Side-chain chemistry of a nanobody against a DUF2653 domain-containing protein

This site on a Paenibacillus DUF2653 domain-containing protein posed a problem of mixed chemistry. Its strands and neighbouring helices placed hydrophobic side chains among acidic and basic ones, so a binder had to cover greasy surface while leaving nearby charges solvated or paired.

Target sequence: MRLSEQEIINAICMHLAERKQLQPTQIEVEMMWDEDYGFSAEVHSEGRSYIIIASTIKEAIARYMLTQHNVEVISEQIHLQLNEEIVADIIYN

Starting nanobody: QVQLQESGGGLVQAGDSLRLSCAASGRTDGIALMGWFRQAPGKEREFVAASFVKTYYADSVKGRFTISRNNAKNTVYLQMNSLKPEDTAVYYCVAAELGGEDDIDEFDRDAYWGQGTQVTVSS

Predicted complex (target, then binder):
């Protein structure tokens, strides 16, 4: 299964909104990739700007898979990839 | 542990330029975010600039200061142009491992700090 960049952004918005008691529409996310640092995201919410790392992105994806698809996945099954856009590949055993 | 070594401070006149350097040593493989804060006498410490995938600046220095980075040397630089007396402060290098979420302009919770280098701009 593959999540598009927009689906990853939605997962992050839902995850952070729940933790911070906000609506997902109050959160803006820009996915980032760098040769040295790998995958991350810049988040804007309530006048704050902050960075989340790949482990937090995968945590959001795992929760999204459970809540939206009723599938339990662990971080080792989630592979962020840089294609034409950033995607997440979910590998089932 | 990470040690930060700053250099390049000094006394200059208004309109001059200076370049600060900060080299990180020790267990640096987890360091992702590097930047600069400054503290003038009698004032609170304030954010100046940060470097990650993107670069970030305080409004008071935008257009005059440029942060850059050499990841192979674990070194961050601050090029300070068109210096003003208001830029007089001790400049601190800061480096951080990124945790679950890290504010770009307030990354002091788990950060490593340098000893500071004095920048003095006379009229």
């Amino acid at each position: 299964m593959r999540l598009s960049e927009q689906e990853i952004i939605n997962a992050i918005c839902m995850h952070l909104a729940e933790r911070k008691q906000l609506q997902p529409t109050q959160i803006e996310v820009e996915m980032m990739w760098d040769e040295d640092y790998g995958f991350s995201a810049e988040v804007h919410s309530e006048g704050r700007s902050y960075i989340i790392i790949a482990s937090t992105i995968k945590e959001a994806i795992a929760r999204y898979m459970l809540t939206q698809h009723n599938v339990e996945v662990i971080s080792e099954q989630i592979h962020l990839q840089l294609n034409e856009e950033i995607v997440a590949d979910i590998i089932y055993n | 542990q990470v040690q930060l070594q700053e250099s390049g401070g000094g006394l200059v006149q208004a309109g001059d330029s200076l370049r600060l350097s900060c080299a990180a040593s020790g267990r640096t493989d987890g360091i992702a975010l590097m930047g600069w804060f400054r503290q003038a006498p009698g004032k609170e410490r304030e954010f100046v600039a940060a470097s990650f995938v993107k670069t970030y600046y305080a409004d008071s220095v935008k257009g005059r200061f440029t942060i850059s980075r050499n990841n192979a040397k674990n070194t961050v630089y601050l090029q300070m142009n068109s210096l003003k007396p208001e830029d007089t402060a001790v400049y601190y290098c800061v480096a951080a491992e990124l945790g679950g979420e890290d504010d770009i302009d307030e990354f002091d919770r788990d950060a490593y700090w340098g000893q500071g280098t004095q920048v003095t701009v006379s009229s």

All structures and outcomes here were computed rather than measured, and real binding may differ. Residues are numbered sequentially along each chain, without an antibody numbering scheme. Every change was made in the binder, on the best design so far, which I call the incumbent.

1. F52V in CDR2 greatly weakened predicted binding. The phenyl ring had rested against target M32, Y37, S40 and I51, and with valine the binder could not be placed reliably. A short, branched side chain probably could not span that patch.

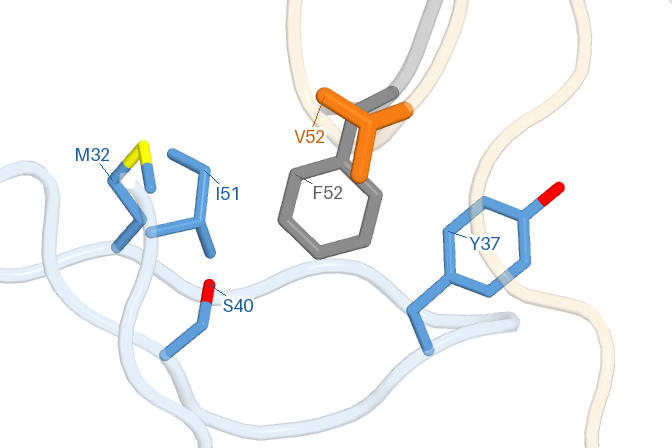
F52V beside target M32, Y37, S40 and I51, with the old side chain gray, the new one orange and target residues blue. Throughout, dashed lines are the polar contacts of just the one model drawn; the text goes by what most predictions agree on, which may be fewer bonds.

2. As I read the prediction, Y56R in CDR2 was a large loss for binding. The tyrosine had lain against target E42 and hydrogen-bonded to it. Arginine could in principle pair with that glutamate, but no dependable binding arrangement emerged, suggesting that opposite charge alone was insufficient.

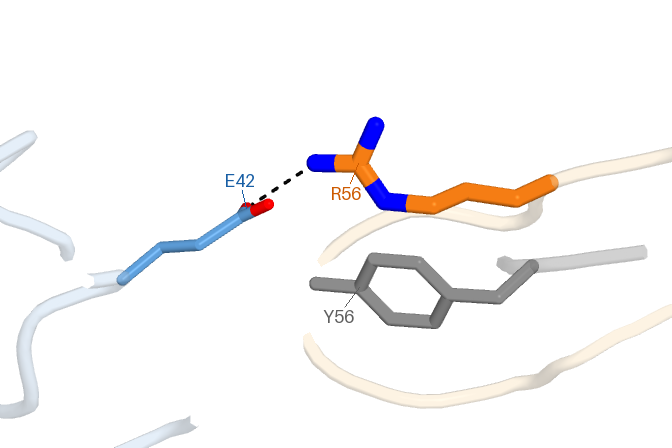
Y56R beside target E42.

3. With Y56N, the binder was expected to bind far worse. Asparagine can donate a hydrogen bond, as tyrosine did to target E42, but it is much shorter and has no ring. The binder's placement became uncertain, perhaps for lack of both reach and surface.

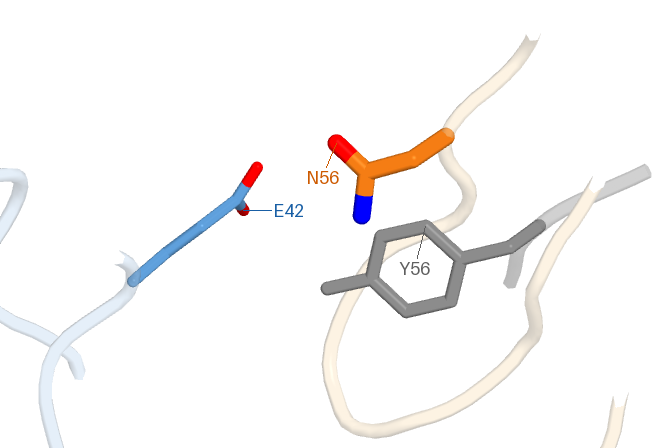
Y56N with target E42.

4. Under Y56I, the modelled interaction was strongly disfavoured. Isoleucine offered hydrophobic bulk but no donor for target E42, and again no credible complex formed. Taken together, the replacements suggested that tyrosine's combination of ring and hydroxyl mattered. The starting design remained the incumbent.

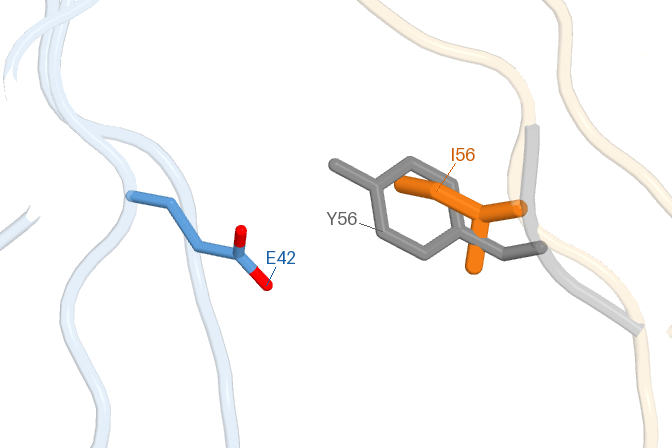
Y56I next to target E42.

5. The model suggested that F52Y enhanced recognition of the target. The ring kept its contacts with target M32, Y37, S40 and I51, and the residue gained a hydrogen bond to S40. Tyrosine apparently suited a largely hydrophobic patch with a polar partner within reach. This design became the incumbent.

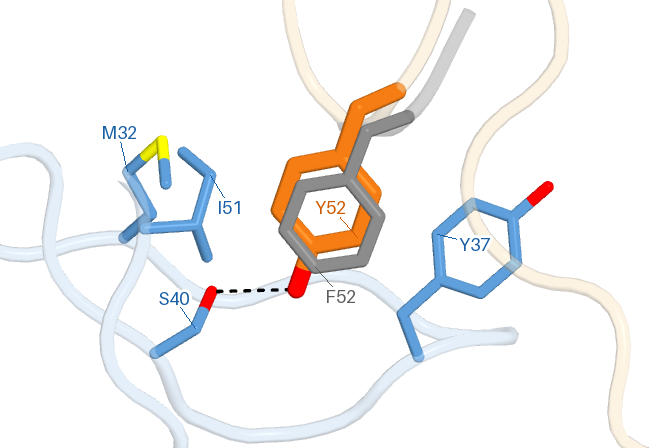
F52Y among target M32, Y37, S40 and I51.

6. K54R+G99W, in CDR2 and CDR3 respectively, left predicted binding about as it was. Arginine preserved lysine's salt bridges to target E30 and E42 and its contact with M32. Tryptophan, like the glycine before it, only grazed target I53. Binder G100 gained a backbone hydrogen bond with that isoleucine, but there was no net benefit and neither change was kept.

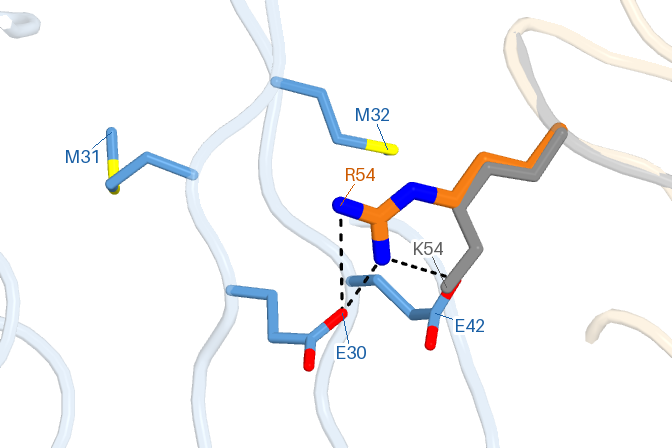
K54R with target E30, M31, M32 and E42.

7. I read K54V as a loss for predicted binding. Lysine had bridged target E30 and E42 while lying against M32, whereas valine merely brushed E42. Given arginine's behaviour, this acidic spot seemed to call for a long, positively charged side chain. K54 stayed.

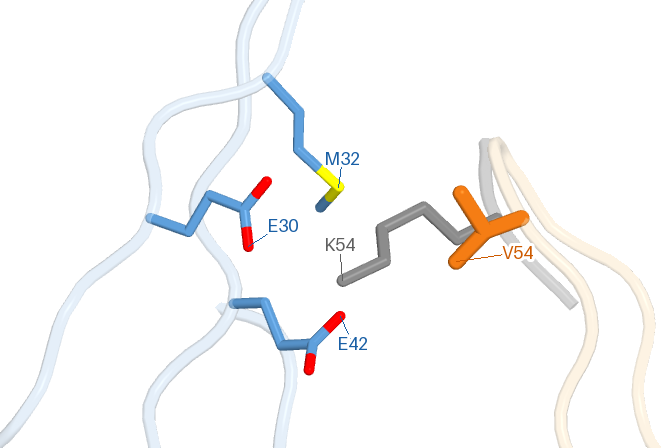
K54V with target E30, M32 and E42.

8. With L98F+I104F in CDR3, the binder was predicted to bind far worse. L98 had touched target I53, while I104 had lain along target S49, Y50 and I51 and made a backbone hydrogen bond with S49. The variant had no trustworthy placement. The larger rings may have fitted poorly, but this design could not apportion the blame, and both were dropped.

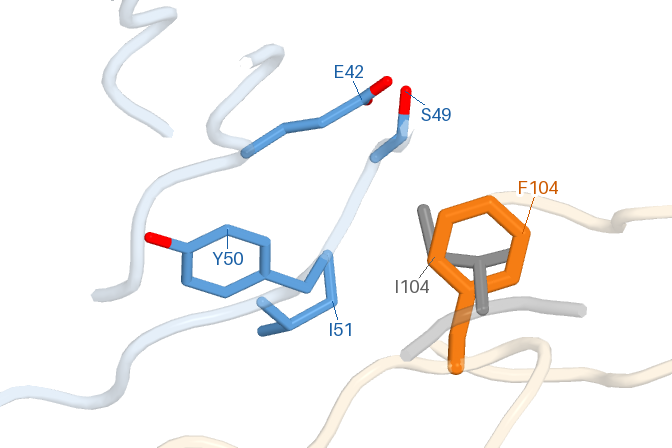
I104F with target E42, S49, Y50 and I51.

9. Under Y52K, the computed interaction was heavily disfavoured. Tyrosine had covered target M32, Y37, S40 and I51 and hydrogen-bonded to S40, whereas lysine gave no convincing complex. As with valine, losing the broad aromatic face was the likely cause, here perhaps compounded by putting a charge on greasy surface. Y52 stayed.

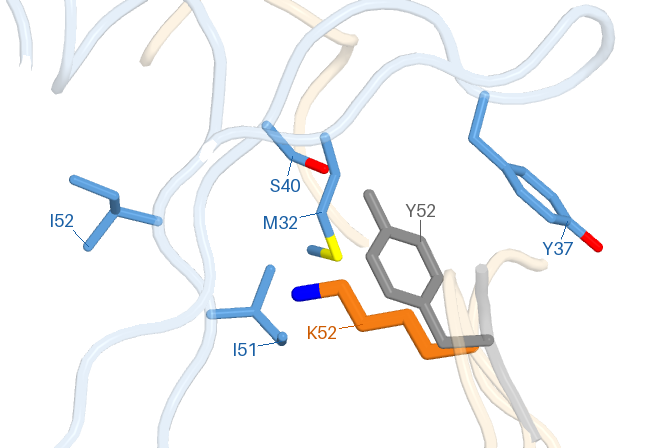
Y52K, laid onto the earlier design's pose, with target M32, Y37, S40, I51 and I52.

10. The model suggested that L98R+E101D severely hindered recognition. Arginine kept leucine's contact with target I53 and also reached Y37. The shorter aspartate still touched target Y50 but lacked glutamate's salt bridges to K20 and R48. Binder E106 picked up target R48, while binder G100 lost its backbone hydrogen bond to target T56. Either change could have been responsible, and neither was kept.

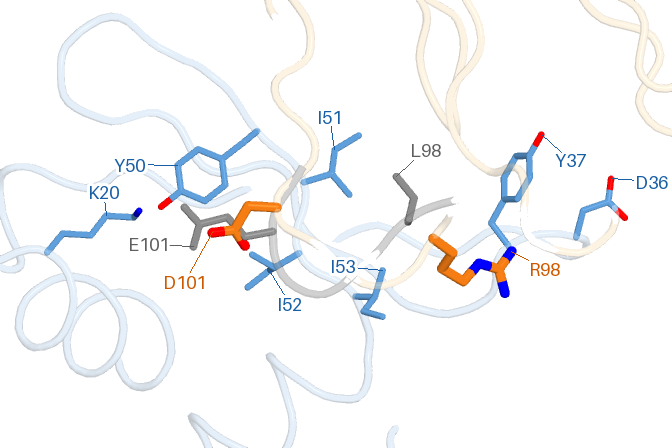
L98R+E101D with target K20, Y37, Y50 and I53 among the residues drawn.

11. E101F weakened predicted binding. It exchanged salt bridges with target K20 and R48 for hydrophobic contact with L16 and I52, while still touching Y50. Nonpolar surface was evidently within reach, but a rigid ring apparently did not use it well enough to repay the lost charge pairs. The incumbent stood.

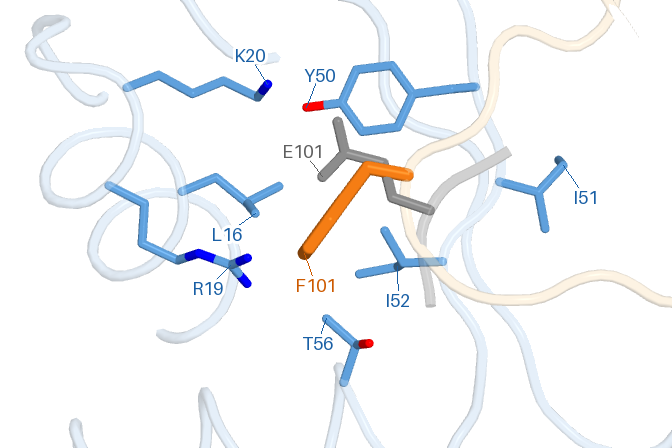
E101F with target L16, R19, K20, Y50, I51, I52 and T56.

12. By my reading of the model, L98F alone was a large loss for binding. Phenylalanine still met target I53, but binder G100 lost its hydrogen bond to target T56, and binder E101 its salt bridge to target R48. I inferred that the ring disturbed the neighbouring stretch of CDR3. It was discarded, and it might by itself have accounted for design 8.

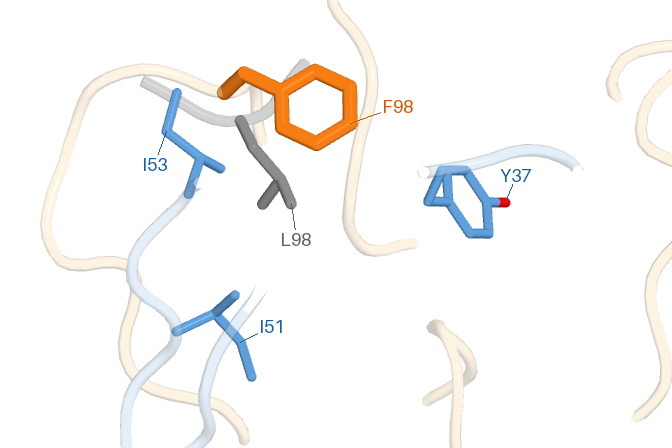
L98F with target Y37, I51 and I53.

13. With D102V+D108G in CDR3, the binder was expected to bind better. Position 102 kept its backbone hydrogen bond with target I51, position 108 had no persistent target contact before or after, and binder G100 lost its bond to target T56. These contacts did not explain the gain. Reduced negative charge or altered loop shape might have contributed, but neither change was tested alone. Both entered the incumbent.

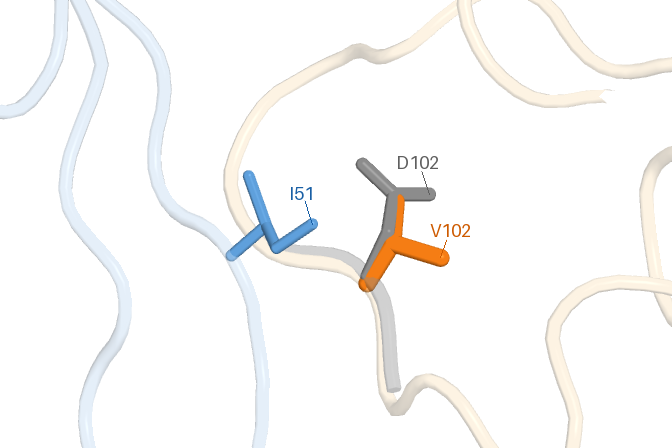
D102V beside target I51.

14. Under L98Y+E101Y, the predicted interaction was strongly disfavoured. Y98 retained contact with target I53, while Y101 lay against target Y50 and I52 without glutamate's salt bridges, which in this incumbent went to R19 and K20. Binder V53 also gained contact with target Y37. The result echoed the separate phenylalanine changes, suggesting that rings suited neither position, and the pair was dropped.

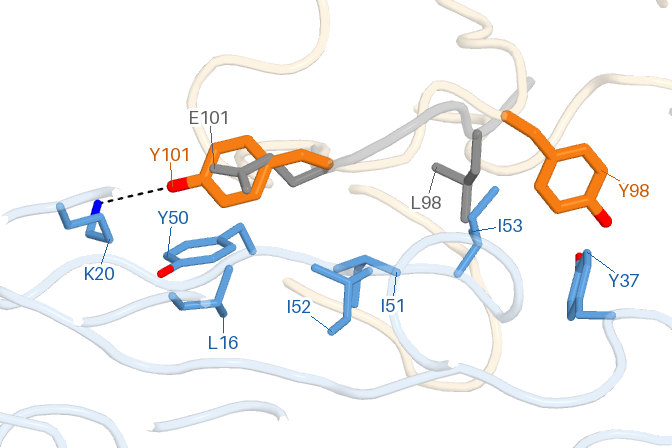
L98Y+E101Y with target L16, K20, Y37, Y50, I51, I52 and I53.

15. The model suggested that E101M enhanced recognition. Methionine gave up the salt bridges to target R19 and K20 and settled against L16, Y50 and I52. Nearby, binder G100 regained its bond to target T56, binder D103 met target Y50, and binder E106 paired with target R48. Phenylalanine had reached the same hydrophobic residues, albeit in an earlier incumbent, so methionine's flexibility plausibly made the difference. This became the incumbent.

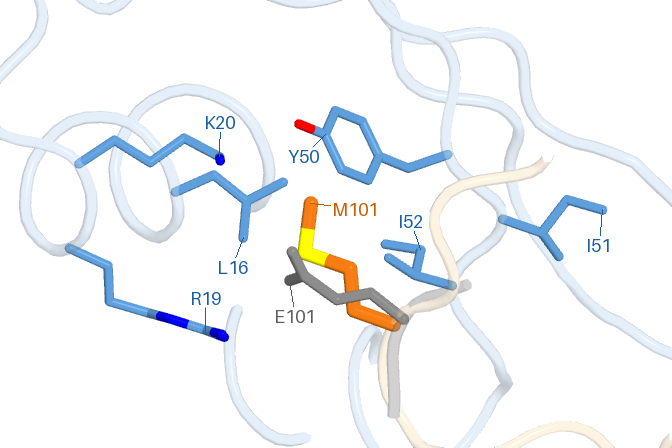
E101M with target L16, R19, K20, Y50, I51 and I52.

16. M101R weakened modelled binding. Arginine kept contact with target Y50 but lost L16 and I52, and it brought a positive charge close to target K20. Binder G100 also lost its hydrogen bonds to target I53 and T56. Repulsion and poorer packing probably outweighed a new salt bridge between binder D105 and target R48, and M101 stayed.

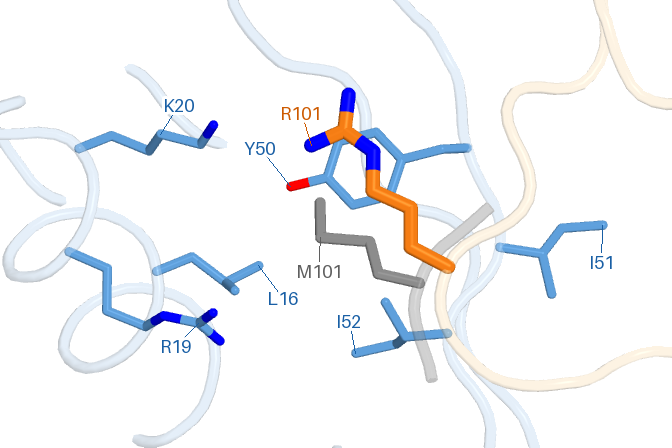
M101R with target L16, R19, K20, Y50, I51 and I52.

17. The way I saw it, A111G in CDR3 was a non-event for predicted binding. Neither residue made lasting contact with the target, so removing the methyl group presumably cost the interface little. The change was not carried forward.

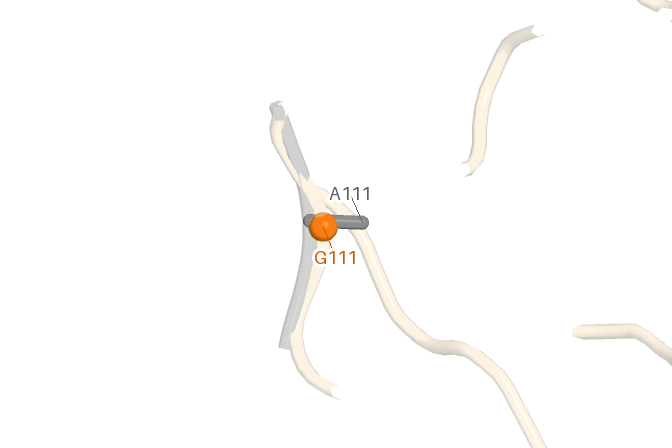
A111G, with no target residue close enough to be drawn.

18. With M101D+D103E, the binder was expected to bind about equally well. Aspartate lost methionine's contacts with target L16 and Y50, kept I52, and hydrogen-bonded to target T56 and the I53 backbone. E103 preserved the salt bridge to target R48 and the contact with Y50. Meanwhile, binder G100 lost its bonds to target I53 and T56, and binder E106 its bridge to target R48. Gains and losses seemed to cancel, and the incumbent stood.

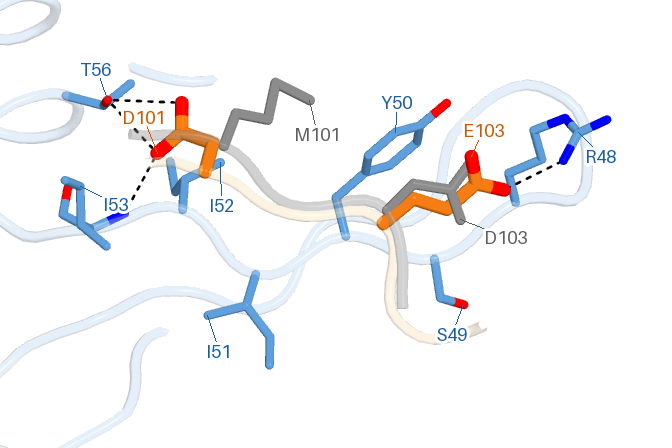
M101D+D103E with target R48, S49, Y50, I51, I52, I53 and T56.

The best overall was design 15, carrying F52Y+E101M+D102V+D108G. It was predicted to bind far better than the starting nanobody, with a confidently modelled interface.

Final sequence: QVQLQESGGGLVQAGDSLRLSCAASGRTDGIALMGWFRQAPGKEREFVAASYVKTYYADSVKGRFTISRNNAKNTVYLQMNSLKPEDTAVYYCVAAELGGMVDIDEFGRDAYWGQGTQVTVSS

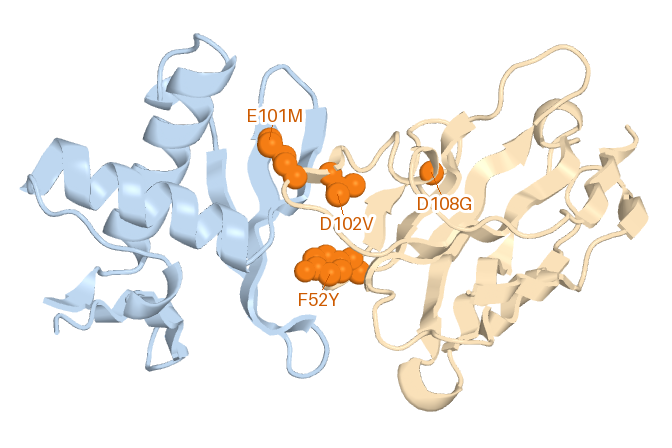
The whole final complex, with the target pale blue, the binder pale orange and side chains that differ from the start as orange spheres.

In CDR2, the predictions favoured an aromatic ring at binder position 52 over target M32, Y37 and I51, preferably tyrosine for its bond to S40. They also favoured a long cation at 54 for target E30 and E42, and tyrosine at 56 against target E42. Binder A32, V53, R69 and N71 added contacts along the target stretch from M32 to Y37, but were never varied.

In CDR3, the favoured arrangement paired the backbone of binder G100, V102 and I104 with target I53, I51 and S49, while acidic side chains at binder 103 and 106 engaged target R48. Leucine was the best residue tried at 98, and V102 and G108 helped as a pair. At 101, flexible methionine suited target L16, Y50 and I52, although aspartate together with E103 did about as well. The predictions argued against removing the rings at binder 52 or 56, removing the charge at 54, putting aromatics at 98 or 101, and placing a cation at 101 beside target K20.